Recognition of a Peptidase M15C Domain by a Minibinder

The target, a peptidase M15C domain-containing protein from Sphingobacteriaceae: MKNTPAGVHPIITEGYRSFAESDKLYAQGRTAPGAIVTNAQSGSSYHNYGLAIDFALVVDGQTNWDEHHPNWMTVVNIFKKHGFTWGGDFAGSFKDYPHLEMRFGYNWRDLLALHNTNQFIPRTTYVRI

The starting 74-residue minibinder: MPLFVERITLEHDGRRRRVTVEVVEVRGDYSTVRFRFPDGSVVTRRYRLSLILAFFAASSPEDAAVVLEELLRR

The two are predicted to dock like this:
């Protein structure tokens, strides 16, 4: 990304998440040990279809998760200009500041239907749209 | 100049090659993508943004390589 100051750039920290991975995360703190880390079951996240990424900043060579950093919104605004929906704009009090998703006019139920009919990029489980 | 750049090693024509993938423009649901090969050749194509997103969102180098191979198949 060339639209940020020298020494600051975004990195993708999470992307595609399989249904199995989502099920494993959802089980944590419920049927498996650990803290609860998500309320999203498999299939309800755009991550499950290869249509979402989480990002963080790299500031002077160090990963920085400070959503108050001035360039956090610089990155978000670039993605929003290209049609991404930002998790910081989610309705209600629940916010997901690293999260960026591109919906392409599909809700997650539409995407689940494509997944269940194997509409994938060949040799992957990433939905083809 | 490019919006996004990634370098990946893939197997092409029975050889491991380092390919640079550059997103140079996004308009609506489509992107213009430039592929730079080690021999200096350049291929420019347009793809649905969802395919390019899958490449950058790939959870492993193996998945990224598979998506890239599919993008280059034509």
């Amino acid at each position: 990304m060339k639209n940020t100051p020298a020494g600051v750039h975004p990195i993708i920290t999470e992307g595609y998440r399989s249904f199995a991975e989502s099920d494993k995360l959802y089980a944590q703190g419920r049927t498996a040990p650990g803290a609860i880390v998500t309320n999203a079951q498999s299939g309800s996240s755009y991550h499950n279809y290869g249509l979402a990424i989480d990002f963080a900043l790299v500031v002077d060579g160090q990963t920085n998760w400070d959503e108050h950093h001035p360039n956090w919104m610089t990155v978000v605004n670039i993605f929003k200009k290209h049609g991404f929906t930002w998790g910081g704009d989610f309705a209600g009090s629940f916010k997901d500041y690293p999260h960026l998703e591109m919906r392409f006019g599909y809700n997650w139920r539409d995407l689940l239907a494509l997944h269940n009919t194997n509409q994938f990029i060949p040799r992957t489980t990433y939905v083809r749209i | 100049m490019p919006l996004f750049v990634e370098r990946i090693t893939l197997e092409h024509d029975g050889r491991r090659r380092r390919v640079t993938v550059e997103v140079v423009e996004v308009r609506g649901d489509y992107s213009t993508v430039r592929f730079r090969f080690p021999d200096g050749s350049v291929v420019t194509r347009r793809y649905r943004l969802s395919l390019i997103l899958a490449f950058f969102a790939a959870s492993s180098p193996e998945d990224a390589a598979v998506v890239l191979e599919e993008l280059l198949r034509r």

The site on the target comprised helix residues Phe79 and His82, strand residues such as Ile12 and Glu14, and loops bearing Tyr16, Leu51, Phe84, Phe104 and the stretch from Ile121 to Ile129. The binder met it mainly with two helices. All structures and binding outcomes described here were predicted by computer, not measured. Each variant was built on and compared with the running best, initially the starting design.

1. D63G + E69D changed the binder's second helix, where Asp63 lay against target Tyr126, hydrogen-bonding to it, and Glu69 formed a salt bridge with target Arg123. The variant was a much poorer predicted binder, with no reliable binding arrangement. Glycine lacks a bonding side chain and may also have loosened the helix.

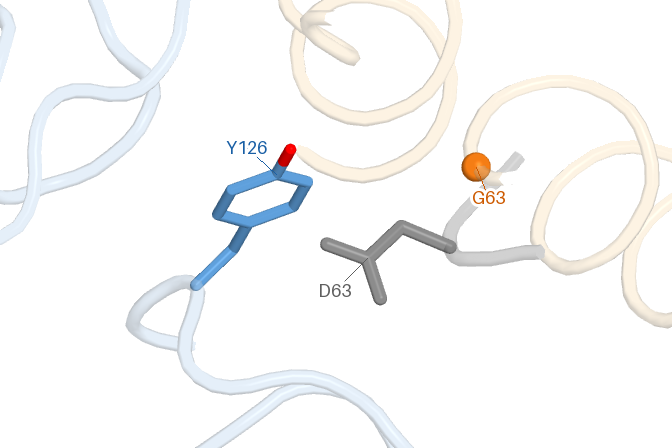
D63G beside Tyr126, with the old side chain gray, the new residue orange and the target's residues blue. Here and below, any dashes link polar atoms that lie close in one sampled model; the text counts only contacts that most of the models share.

2. S50N + A57L altered the first helix. Ser50 had rested on target Phe104 and Ile129, and Ala57 had shared a backbone hydrogen bond with target Tyr16. The pair underperformed badly in silico and could not be placed with confidence. Leucine may have been too bulky where the two main chains met.

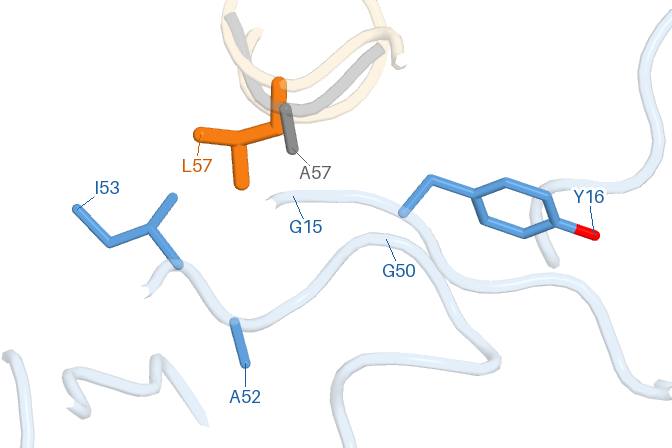
A57L near target Gly15, Tyr16 and Gly50.

3. A57F + D63W put aromatic rings in place of the alanine bonded to target Tyr16 and the aspartate bonded to target Tyr126. The modelled interface deteriorated severely, leaving the binder's position uncertain. Either ring could have held the surfaces apart.

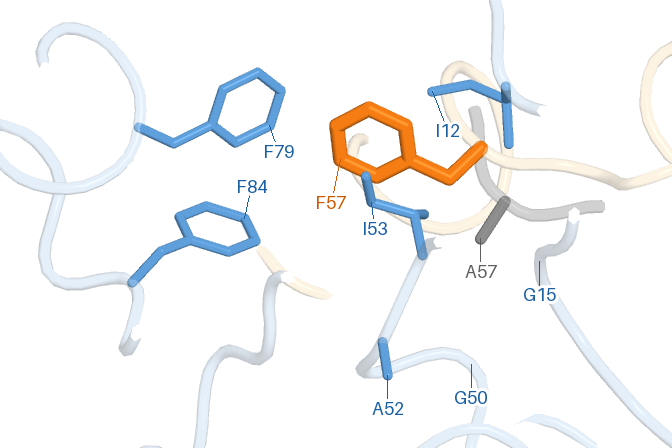
A57F among target Ile12, Gly15, Ile53 and Phe79.

4. L53V + V67T replaced Leu53, which sat on target Leu51 and Phe84, and Val67, which grazed target Thr124. Predicted affinity fell sharply, and no dependable complex emerged. Valine, shorter and less suited to a helix, plausibly underfilled the hydrophobic patch, though threonine's polarity may have contributed.

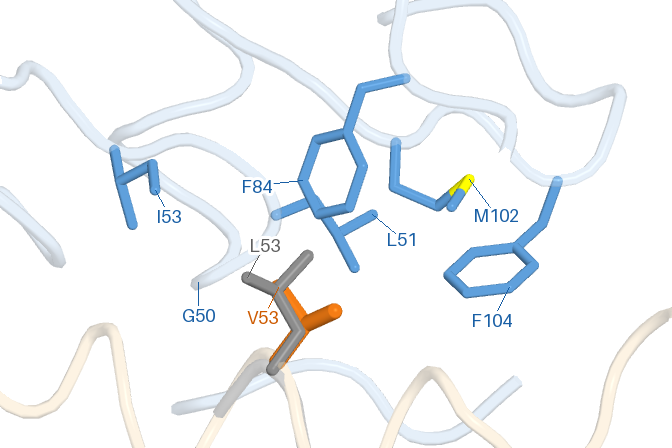
L53V facing target Leu51, Phe84, Met102 and Phe104.

5. In L49W + S59V, the outgoing Leu49 had touched target Phe104, while loop residue Ser59 had contacted target Tyr16 and made a backbone hydrogen bond to Tyr126. This was a poorer predicted binder, without a well-defined orientation. Tryptophan may have crowded Phe104, or branched valine may have strained the loop.

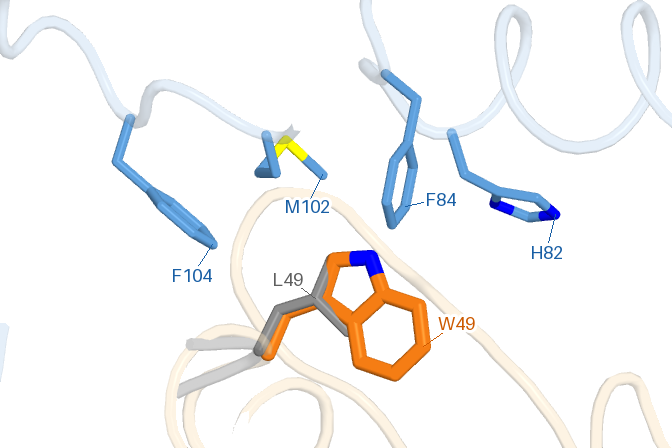
L49W near target His82, Phe84, Met102 and Phe104.

6. L53A + F56L trimmed two first-helix side chains, the leucine against target Leu51 and Phe84 and a phenylalanine that brushed target Ile12. The replacements were expected to reduce affinity greatly, and the docking was unresolved. As with valine, a shorter residue 53 probably buried too little nonpolar surface.

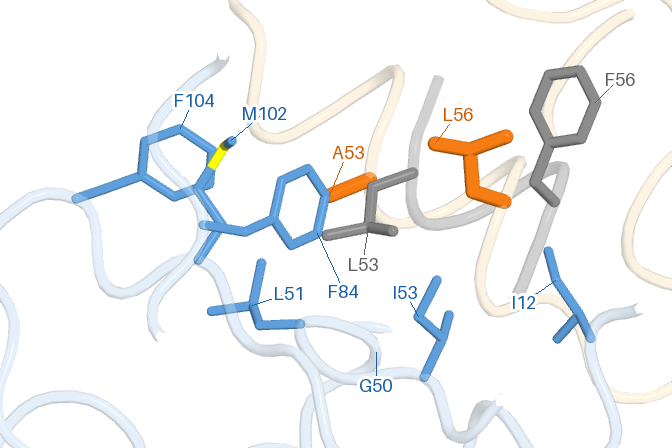
L53A + F56L opposite target Ile12, Leu51 and Phe84.

7. S50D + E70L replaced the serine beside target Phe104 and Ile129 and a glutamate lying along target Ile121 and Pro122. The variant fared far worse in silico and gave no trustworthy arrangement. Aspartate, like asparagine earlier, may have been too large and polar for the hydrophobic neighbors of residue 50.

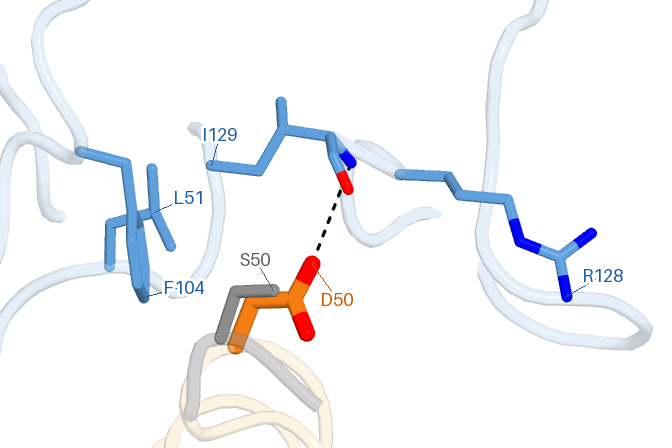
S50D beside target Leu51, Phe104 and Ile129.

8. R48V + A57V changed a strand arginine in marginal contact with target Ile129 and the alanine opposite target Tyr16. Predicted binding was much poorer, with no credible placement. Valine's branching next to the backbone could have obstructed the hydrogen bond to Tyr16.

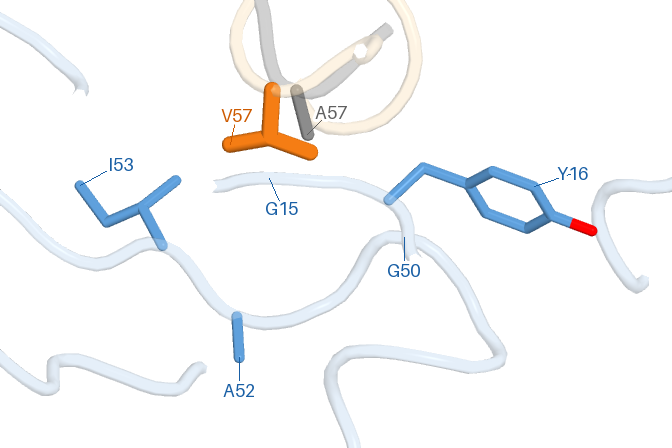
A57V near target Gly15, Tyr16 and Ile53.

9. A57S + V67I replaced the same alanine at target Tyr16 and the valine that skimmed target Thr124. The modelled interface improved, and this variant became the running best. Ser57 kept the backbone bond and added contact with target Gly15, while Ile67 reached target Tyr126. Both small extensions seemed to fill space without crowding, and either may have supplied the gain.

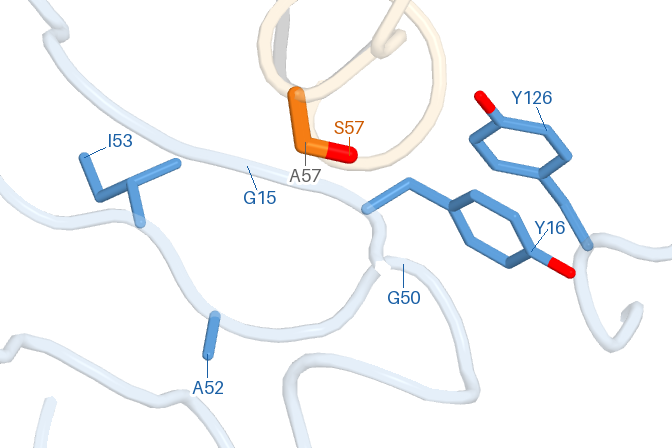
A57S with target Gly15, Tyr16 and Gly50.

10. V26I + S59L enlarged a strand valine resting on target His82 and the loop serine that engaged target Tyr16 and Tyr126. The result was a better predicted binder and was carried forward. Ile26 stayed on His82, while Leu59 gave up the serine's contacts for target Ile12 and Glu14. Leucine's reach, greater than valine's, may have more than repaid the lost hydrogen bond.

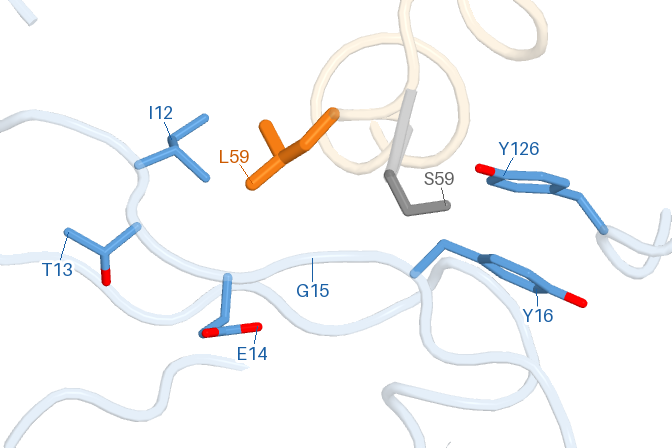
S59L near target Ile12, Glu14, Tyr16 and Tyr126.

11. L3Q + R48F concerned two strand residues with only glancing contacts, Leu3 with target Met1, Asn3 and His82, and Arg48 with target Ile129. The variant underperformed by a wide margin in silico. Gln3 merely brushed the target's N-terminus, Phe48 settled on target Phe104, and a salt bridge from binder Glu70 to target Arg123 disappeared. That loss may have mattered, but the local contacts did not explain so large a decline.

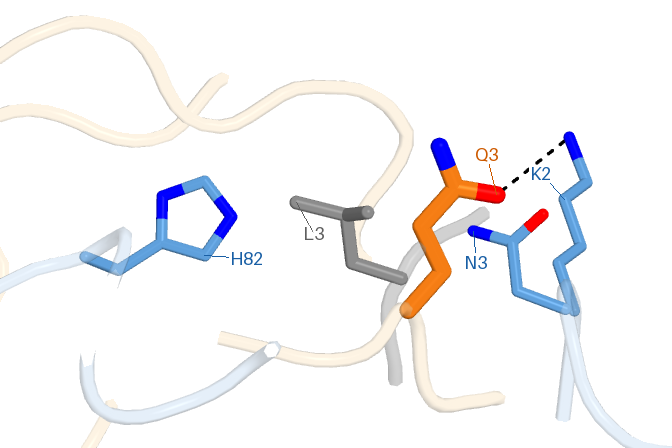
L3Q near target Lys2, Asn3 and His82.

12. E6K + L51Y replaced Glu6, which had no persistent partner on the target, and binder Leu51, which touched target Ile121. The pair was expected to enhance affinity and entered the running best. Tyr51 kept Ile121 and both lay against and hydrogen-bonded to target Arg128, although binder Leu49 and Leu59 lost target Met102 and Ile12, respectively. Tyrosine's ring and hydroxyl suit an arginine and were the likelier cause, since Lys6 also lacked steady contact.

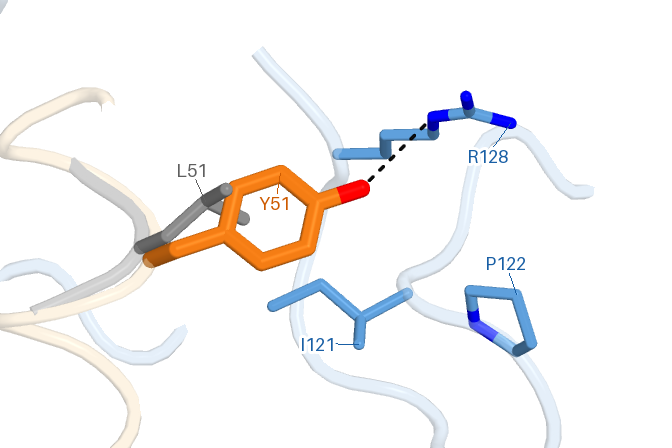
L51Y beside target Ile121, Pro122 and Arg128.

13. F4Y + A54L added a hydroxyl to the ring resting on target Phe79 and enlarged the alanine against target Tyr126. The modelled interface deteriorated markedly. Tyr4 left Phe79 and only grazed target Ile12. Leu54 retained Tyr126, but binder Ser57, Ala58 and Val66 lost target Gly50, Tyr126 and Arg123, respectively, suggesting that leucine wedged the helices away.

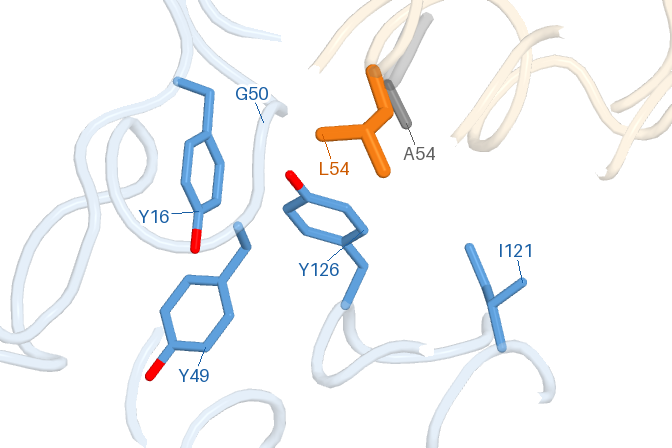
A54L among target Tyr16, Gly50, Ile121 and Tyr126.

14. D63M + E69D replaced the aspartate bonded to target Tyr126 and the glutamate paired with target Arg123. Predicted binding was poorer. Met63 touched target Thr124 and Tyr126 without a hydrogen bond, and binder Ser57 and Val66 lost target Gly50 and Thr124, respectively. Because Asp69 kept the salt bridge, the missing bond to Tyr126 was the likelier cost.

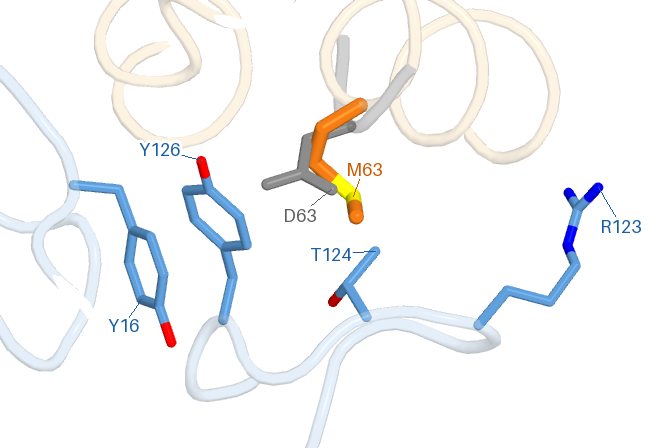
D63M near target Arg123, Thr124 and Tyr126.

15. F4M + L49A changed the phenylalanine on target Phe79 and the leucine on target Phe104. This variant outperformed the running best in silico and succeeded it. Both new residues kept those partners. Binder Ile26 exchanged packing against target His82 for a backbone hydrogen bond to it and reached target Phe84 and Met102, while binder Tyr51 lost its hydrogen bond to target Arg128. Slimmer side chains apparently let the binder's strand settle closer.

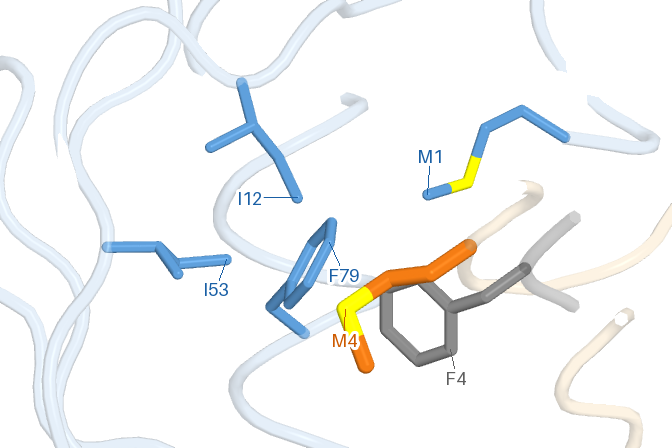
F4M near target Met1, Ile12, Ile53 and Phe79.

16. S57Q + V66Q lengthened the serine fitted against target Gly15, Tyr16 and Gly50, and the valine on target Arg123 and Thr124. A large drop in affinity was predicted. Gln57 reached target Ile53 and bonded to the Tyr16 and Gly50 backbone, and Gln66 bonded to Arg123. However, the bond between the two main chains at Tyr16 vanished, and binder Leu53, Ala58 and Leu59 lost target Leu51, Tyr126 and Glu14, respectively. Gains elsewhere, including binder Tyr51's restored bond to target Arg128, apparently could not offset a displaced helix.

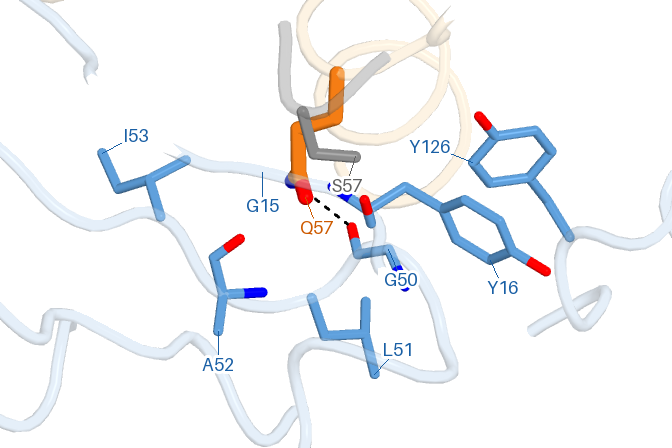
S57Q among target Gly15, Tyr16, Gly50 and Ile53.

17. I26Q + A54V replaced the isoleucine engaging target His82, Phe84 and Met102, and the alanine against target Tyr126. The variant was a far poorer predicted binder. Gln26 kept only Met102, while Val54 touched target Gly50 and Ile121 as well as Tyr126. Glutamine probably suited the hydrophobic patch badly, and valine's extra contacts may have reflected crowding.

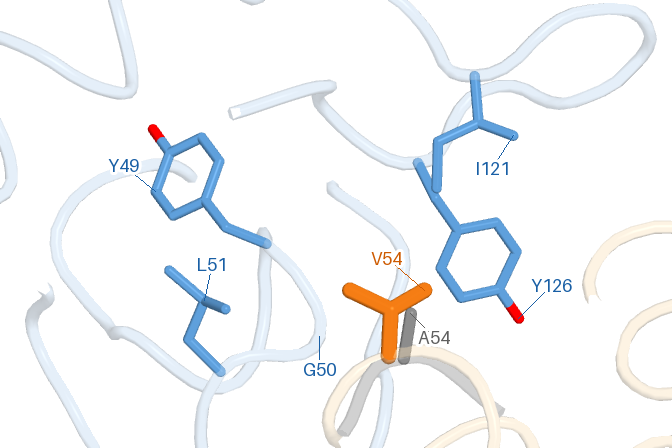
A54V among target Gly50, Ile121 and Tyr126.

The best design overall was variant 15, a far better predicted binder than the start, with a confidently modelled interface. It carried F4M + E6K + V26I + L49A + L51Y + A57S + S59L + V67I.

Its sequence: MPLMVKRITLEHDGRRRRVTVEVVEIRGDYSTVRFRFPDGSVVTRRYRASYILAFFSALSPEDAAVILEELLRR

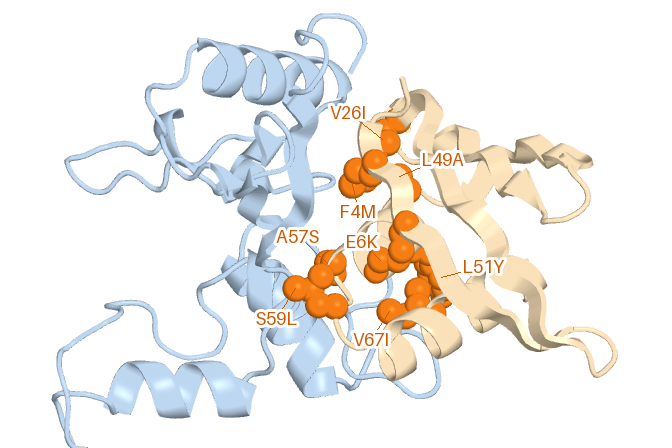
The final complex, with the target pale blue, the binder pale orange and side chains that differ from the start as orange spheres.

The predictions favored a close-fitting first helix with nonpolar contacts around it, although paired replacements left each single preference an inference. On the binder, Leu53 and Ile26 covered target Phe84 and Met102, flexible Met4 met target Phe79, and Leu59 reached target Glu14. Small residues suited the tight approaches: Ala49 and Ser50 at target Phe104, Ala54 at target Tyr126, and Ser57 at the target's Tyr16 and Gly50 backbone. Along the target's Ile121 to Arg128 loop, the favored binder offered aromatic Tyr51 to Arg128, hydrogen-bonding Asp63 and nonpolar Ile67 to Tyr126, and acidic Glu69 and Glu70 to Arg123. The predictions disfavored anything larger than alanine at binder position 54 or serine at 50 and 57, shorter side chains at 53, polar ones at 4 and 26, and removal of Asp63 or Arg48, whose side chain finally bonded to the backbone of target Ile129.